Client: The target is the Tn5 transposase dimerisation domain-containing protein from a Bacteriovoracaceae bacterium.

Target sequence: MIWPTKKYLHGLTSIYLKHFQRRVVMIYLFSVIAWRIYYVKHLAEAAPDEDSSLSFSEEESLVLKIENKISDDQRITIREALRFVAKMGGFNGRKSDGEPGTVSIWRGLIKLEAKVEMFRYLKEKYQF

Starting minibinder: DDKDLLIMKLRRLLARFKDMLEEEREGRGGSEEESEFIDRLTELNERAMSILEEIEESDSDSLKEVLREFSRVMRSAERIAFDFLQ

This is the structural model for those sequences.
Amino acid sequence: MIWPTKKYLHGLTSIYLKHFQRRVVMIYLFSVIAWRIYYVKHLAEAAPDEDSSLSFSEEESLVLKIENKISDDQRITIREALRFVAKMGGFNGRKSDGEPGTVSIWRGLIKLEAKVEMFRYLKEKYQF
Amino acid sequence: DDKDLLIMKLRRLLARFKDMLEEEREGRGGSEEESEFIDRLTELNERAMSILEEIEESDSDSLKEVLREFSRVMRSAERIAFDFLQ
Repeated sequence: MIWPTKKYLHGLTSIYLKHFQRRVVMIYLFSVIAWRIYYVKHLAEAAPDEDSSLSFSEEESLVLKIENKISDDQRITIREALRFVAKMGGFNGRKSDGEPGTVSIWRGLIKLEAKVEMFRYLKEKYQF
Repeated sequence: DDKDLLIMKLRRLLARFKDMLEEEREGRGGSEEESEFIDRLTELNERAMSILEEIEESDSDSLKEVLREFSRVMRSAERIAFDFLQ
């Protein structure tokens, strides 16, 4: 069984090697990912109790709820969503651990995207 | 304050992206498929810049919804860029 994170990491490396002459779009992609990490960390500090929809899509939030056995009708905050993402990326999440760092968030976002893509595929294929 | 710093950094990022995408469109000529992806990214980048202006002008009552829309646009741009490079 192949980890979704491993697939996405391999895919990004392959994109770089395959499309070297299109480096403008590749730089754009990496920059957007880096800014997402900065942006979400900043929001979790500035507005931790706001609804996760402030920076996470409905599908992303749904996947995070499913992964953490949270009911669809319960909201999650930005701080909770970020910690759930980081947990997917290796963050332990104990009270003494403080706030998650960039590496765990980045790894978690890659895994989250893979699960969201699978969700979109199943939804489209089976029309639910 | 922290909002002003975030807005300044995001504005500089989006302006840099605008310049990069314009350079790519003018300099490469590429296939019709490549042109479509660059056009879609350009459109989303311009929409993100417009939303950023709304963030600056928003009062506290509307700010949250404007930030949600900004997040949606940036997620869409990320997906389109990823699909283009596959």

Consultant: All the structures and binding effects here are computed predictions, and none has been measured.

Client: What does K9->R do in the binder's first helix?

Consultant: Predicted binding is essentially unchanged. K9 lies against the target's Y38 and hydrogen-bonds to it. Arginine keeps the positive charge, but the mutant's placement is too uncertain to say whether it keeps the bond. The parent sequence stays.

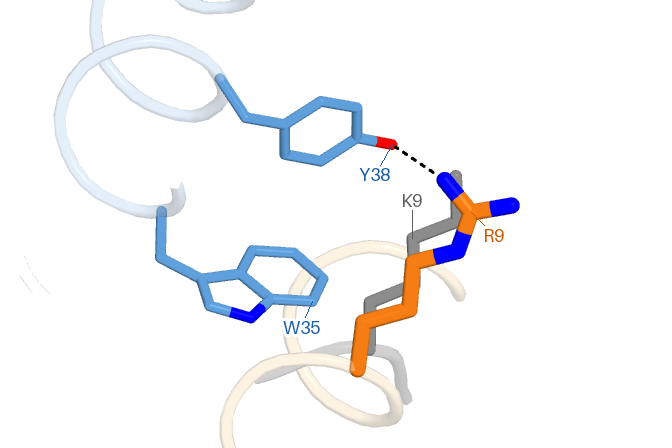
K9->R near target W35 and Y38, with the old side chain gray, the new one orange and target residues blue. These views use one predicted model apiece and draw its polar contacts as dashes; the text goes by what most predictions agree on, which may be fewer bonds.

Client: And D2->A in helix 1 with F82->W in helix 3?

Consultant: This mutant ranks about level, so neither swap is kept. Binder position 2 only grazes the target's H42 either way. F82 rests against target L12 and I15, whereas the larger tryptophan meets L29, apparently trading one hydrophobic contact for another.

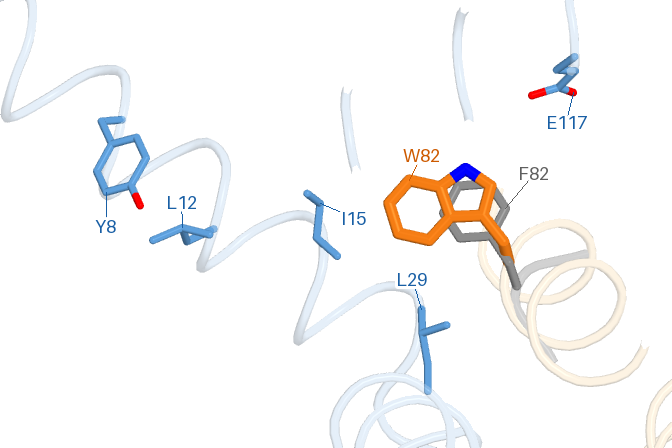
F82->W with target L12, I15, L29 and E117.

Client: How about S71->G and F84->T, both in helix 3?

Consultant: The modelled interface deteriorates. S71 hydrogen-bonds to the backbone of target L54 and touches S55, while F84 covers target R22 and V25. Glycine can loosen a helix and threonine offers less nonpolar surface, so either could be responsible. The mutant has no reliable pose to settle it.

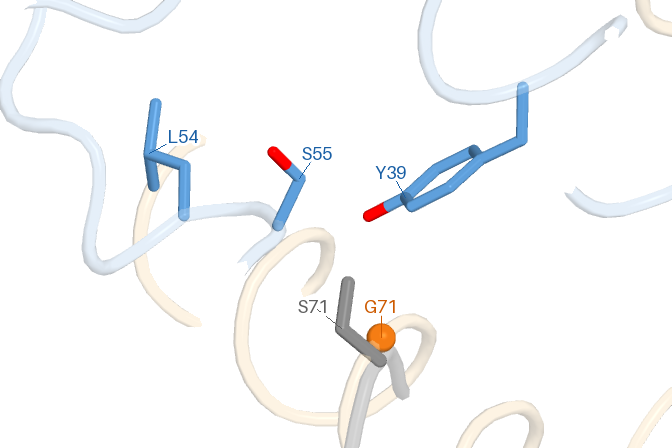
S71->G beside target Y39, L54 and S55.

Client: What about R28->A in a binder loop, with F70->Y in helix 3?

Consultant: The pair ranks lower. The binder's R28 has no lasting contact with the target, and F70 only brushes target Y39. Those sparse contacts don't explain the drop, and the mutant cannot be placed with confidence.

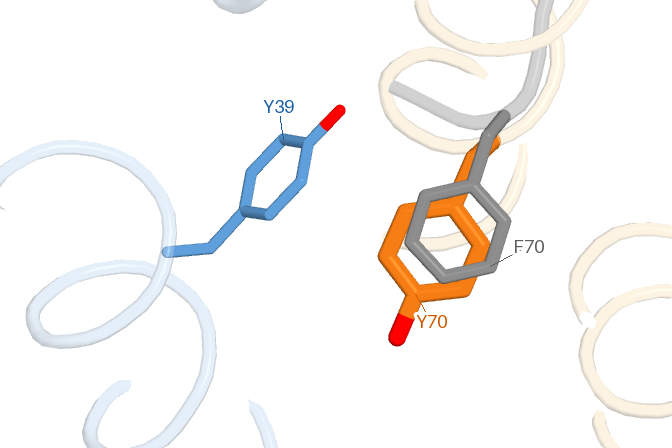
F70->Y next to target Y39.

Client: Suppose helix 3 takes R68->S and F84->Y.

Consultant: Predicted binding is reduced. R68 hydrogen-bonds to target S53 and lies along L54, a reach serine probably cannot match. Tyrosine adds a polar hydroxyl to the ring that sits by target R22 and V25. Either might cost something, but the new contacts are uncertain.

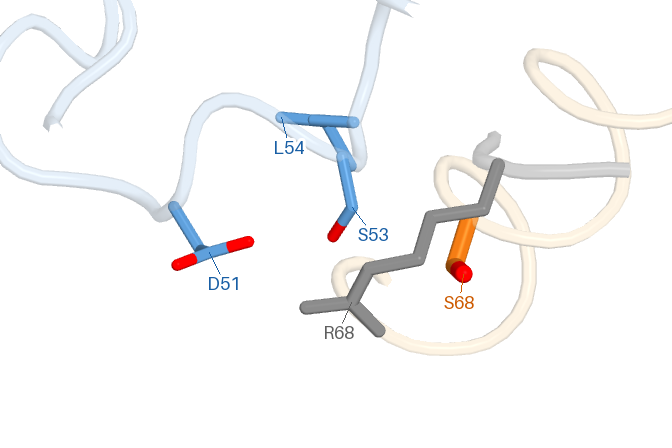
R68->S, overlaid on the earlier design's pose, with target D51, S53 and L54.

Client: What happens with E78->Q and F82->W in that helix?

Consultant: The modelled interface improves greatly, and this becomes the parent sequence. E78 sat against the target's hydrophobic V32 and I33. The neutral Q78 keeps I33 and hydrogen-bonds to target R36 and E113. W82 now lies across target E113, A114 and E117, hydrogen-bonding to E117. Binder L67 and F70 also settle against target Y39, though R68 loses target S53.

F82->W brought no gain alongside D2->A, so removing a negative charge near these glutamates may be what lets the tryptophan settle there. That is an inference, since E78->Q is not seen alone.

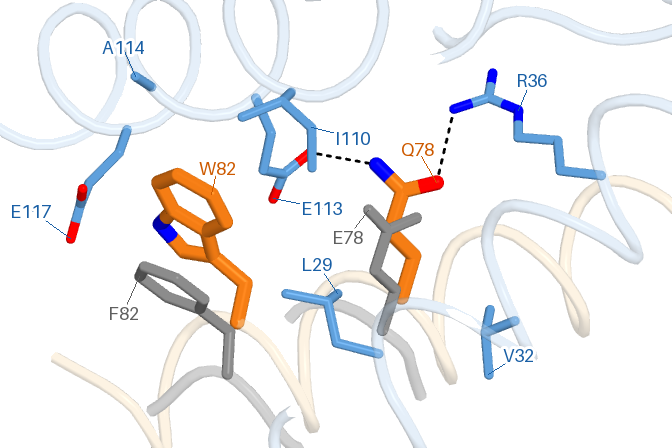
E78->Q and F82->W among target R36, E113, A114 and E117.

Client: What does E24->G do in helix 1?

Consultant: It ranks far higher and is carried forward. E24 only skims the target's F20, V24 and Y28, and glycine just grazes Y28. The new contacts are elsewhere: binder M20 reaches target S31, and L85 reaches target R22. Removing a charged side chain beside a hydrophobic patch plausibly lets the binder sit more snugly.

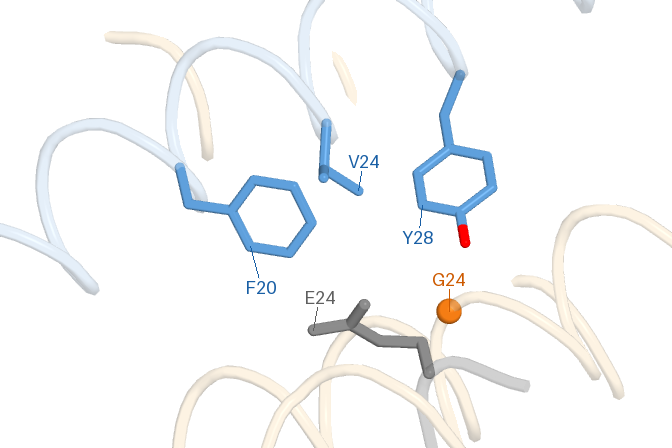
E24->G near target F20, V24 and Y28.

Client: And M20->R, a turn away?

Consultant: Predicted binding holds steady, and the parent sequence stands. Arginine loses methionine's packing against target Y28 and S31 but keeps the backbone hydrogen bond to Y28, which suggests this side chain is not critical.

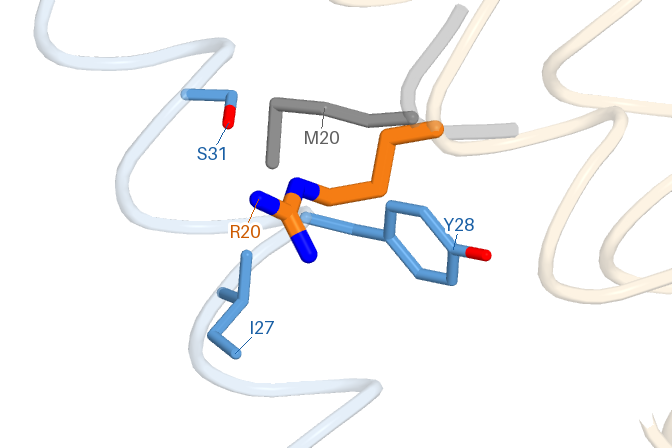
M20->R with target I27, Y28 and S31.

Client: How do F70->K and R79->L fare in helix 3?

Consultant: The modelled interface deteriorates sharply. In the parent sequence, F70 nestles against target W35 and Y39, and R79 forms a salt bridge with target E113, despite lying near the positive R120. The swaps put a charge into an aromatic patch and remove an ion pair. Both are plausible causes, and no dependable pose emerges for the mutant.

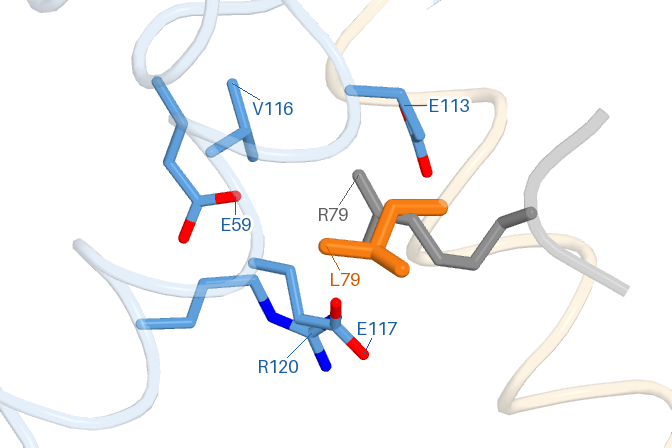
R79->L, overlaid on the earlier design's pose, with target E113, E117 and R120.

Client: What about L6->H in helix 1?

Consultant: The ranking stays about the same, so leucine remains. L6 leans on target Y38 and H42. Histidine keeps H42 and hydrogen-bonds to Y38, so a polar contact seems able to stand in for a nonpolar one here.

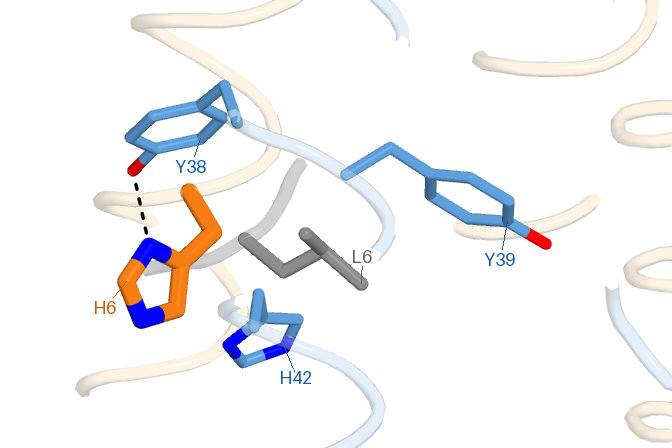
L6->H beside target Y38, Y39 and H42.

Client: And L21->M in the same helix?

Consultant: Predicted binding is greatly reduced. Both residues contact target Y28, and the only loss is distant, between binder R79 and target R120. The contacts don't account for so large a drop. Perhaps branched leucine holds the local shape better than flexible methionine.

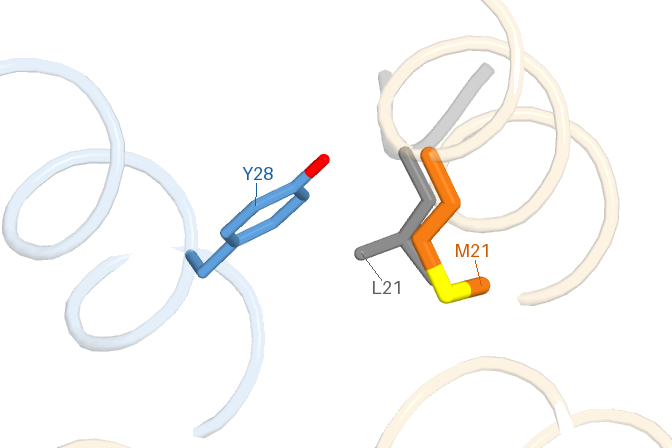
L21->M against target Y28.

Client: What comes of G30->L in a binder loop, with S71->A in helix 3?

Consultant: This mutant ranks higher and becomes the parent sequence. Binder position 30 makes no stable target contact before or after. A71 gives up serine's hydrogen bonds to target Y39 and the L54 backbone, fitting against Y39 and S55 instead. Binder R68 regains its bond to target S53, while L10 loses target Y39 and L67 loses target L54. Alanine favors a helix, unlike the glycine tried here earlier, which may help, but the credit cannot be divided between the swaps.

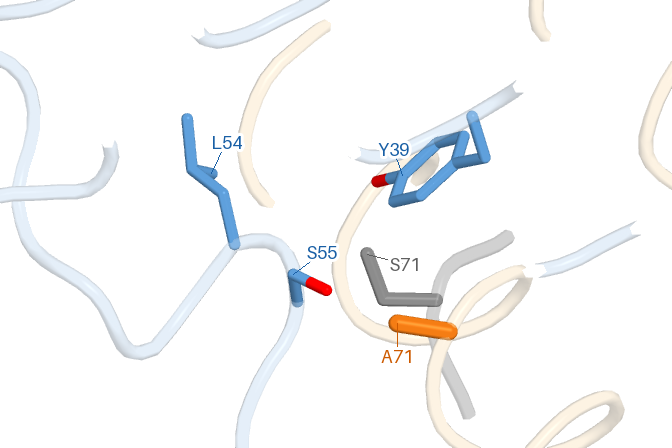
S71->A with target Y39, L54 and S55.

Client: How about L13->W in helix 1 with F84->T in helix 3?

Consultant: Predicted binding is reduced. W13 keeps leucine's contact with target W35 and adds A34, and T84 still touches target V25. However, binder F17 loses W35 as F70 gains it, and A71 leaves target Y39. The bulky tryptophan may disturb its neighbors, although every mutant replacing F84 has ranked lower too, always with a second swap.

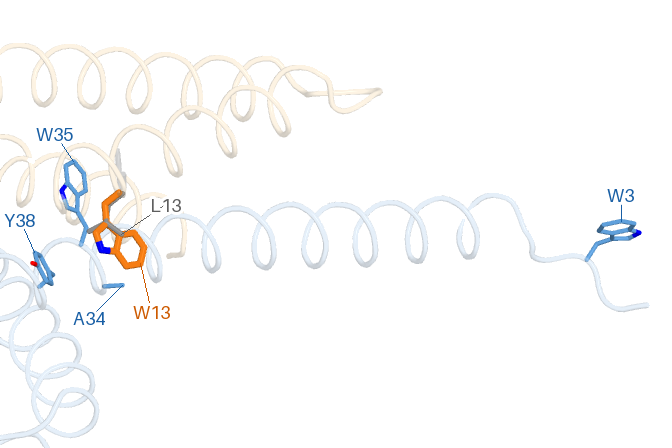
L13->W near target A34, W35 and Y38.

Client: What if L10->G in helix 1 joins L85->A at the end of helix 3?

Consultant: The mutant ranks far lower. L10 rests on target Y38, whereas glycine only skims W35. L85 fits against target R22, V25 and M26, with a backbone hydrogen bond to R22; alanine loses the bond and hardly reaches that surface. Binder L6 and L14 also lose their contacts. Both swaps strip away hydrophobic bulk, which new contacts elsewhere apparently cannot replace.

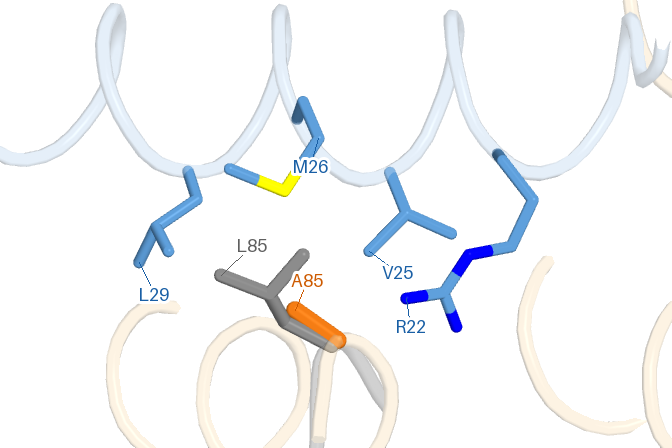
L85->A with target R22, V25, M26 and L29.

Client: And N45->P in helix 2 with R68->K in helix 3?

Consultant: The modelled interface deteriorates badly. K68 still lies along target S53 and L54 but lacks arginine's hydrogen bond to S53. N45 just brushes target W35, while P45 meets Y28. Binder F37 and L41 gain contacts, but F17 loses target W35 and M20 loses target Y28. Proline may distort helix 2 and shift its neighbors, though the missing bond could also matter.

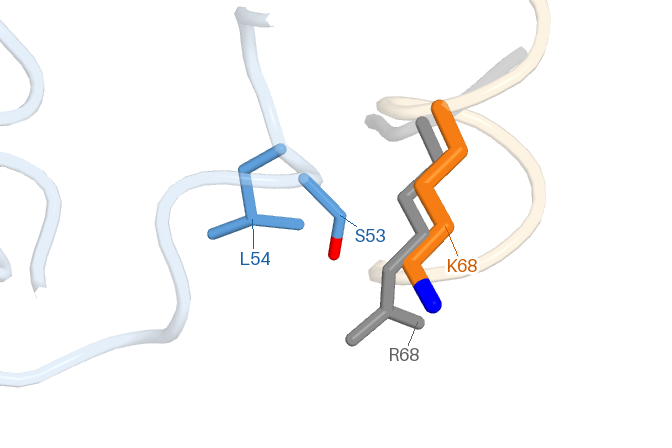
R68->K beside target S53 and L54.

Client: What about L21->Q in helix 1 together with L85->A?

Consultant: Predicted binding falls steeply. Q21 keeps leucine's contact with target Y28 and even adds a hydrogen bond to it. A85 again loses the bond to target R22 and scarcely reaches V25 and M26. Since L21->M alone did poorly, and so did the other mutant carrying L85->A, both swaps are suspect.

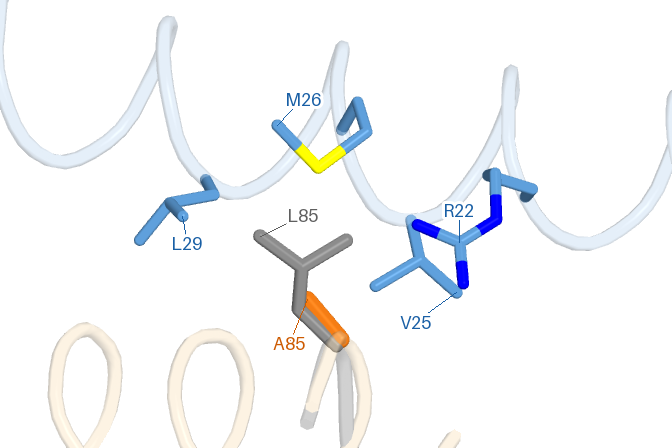
L85->A near target R22, V25 and M26.

Client: How do F37->W in helix 2 and A77->V in helix 3 fare?

Consultant: They rank far lower, and the binder shifts on the target. F37 sits against target V25 and Y28, but W37 finds no lasting contact. Binder position 77 moves from target V32 to Y28. Helix 1 gains contacts around target F20, Q21 and V24 while losing others at W35, Y38 and H42. The added bulk probably doesn't fit, though either swap could be the cause.

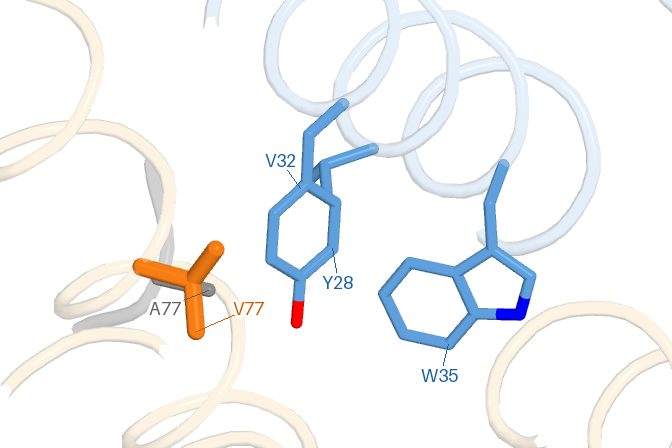
A77->V with target Y28, V32 and W35.

Client: Which design is best overall?

Consultant: The one carrying E24->G, G30->L, S71->A, E78->Q and F82->W. It ranks far above the start, and its interface is predicted with confidence.

Final sequence: DDKDLLIMKLRRLLARFKDMLEEGREGRGLSEEESEFIDRLTELNERAMSILEEIEESDSDSLKEVLREFARVMRSAQRIAWDFLQ

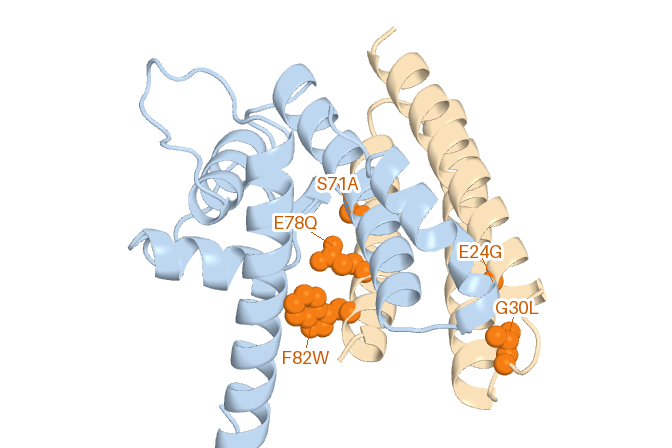
The final complex, with the target pale blue, the binder pale orange and side chains that differ from the start as orange spheres.

Client: So what does this target want from a binder?

Consultant: The predictions favor hydrophobic cover for the target helix bearing V25, Y28, V32, W35, Y38 and Y39. Binder L10, L13, F17, L21, F37, F70, M74, F84 and L85 supply much of it, and L21 resists even a conservative swap. Small side chains suit binder positions 24, 71 and 77, with glycine at 24 the only gain traced to a single swap.

Around that core, the predictions favor Q78 bonding to target R36 and E113, paired with W82 against target E117. They also support keeping binder R79 for target E113 and R68 for target S53, though those arginines were only replaced in paired swaps. Binder positions 6, 9 and 20 tolerate the substitutions tried.

The paired swaps suggest avoiding smaller residues at binder 10 and 85, extra bulk at 13, 37 and 77, a charge at 70 and proline at 45. An added hydrogen bond does not by itself promise better predicted binding, and a close fit appears to count for more.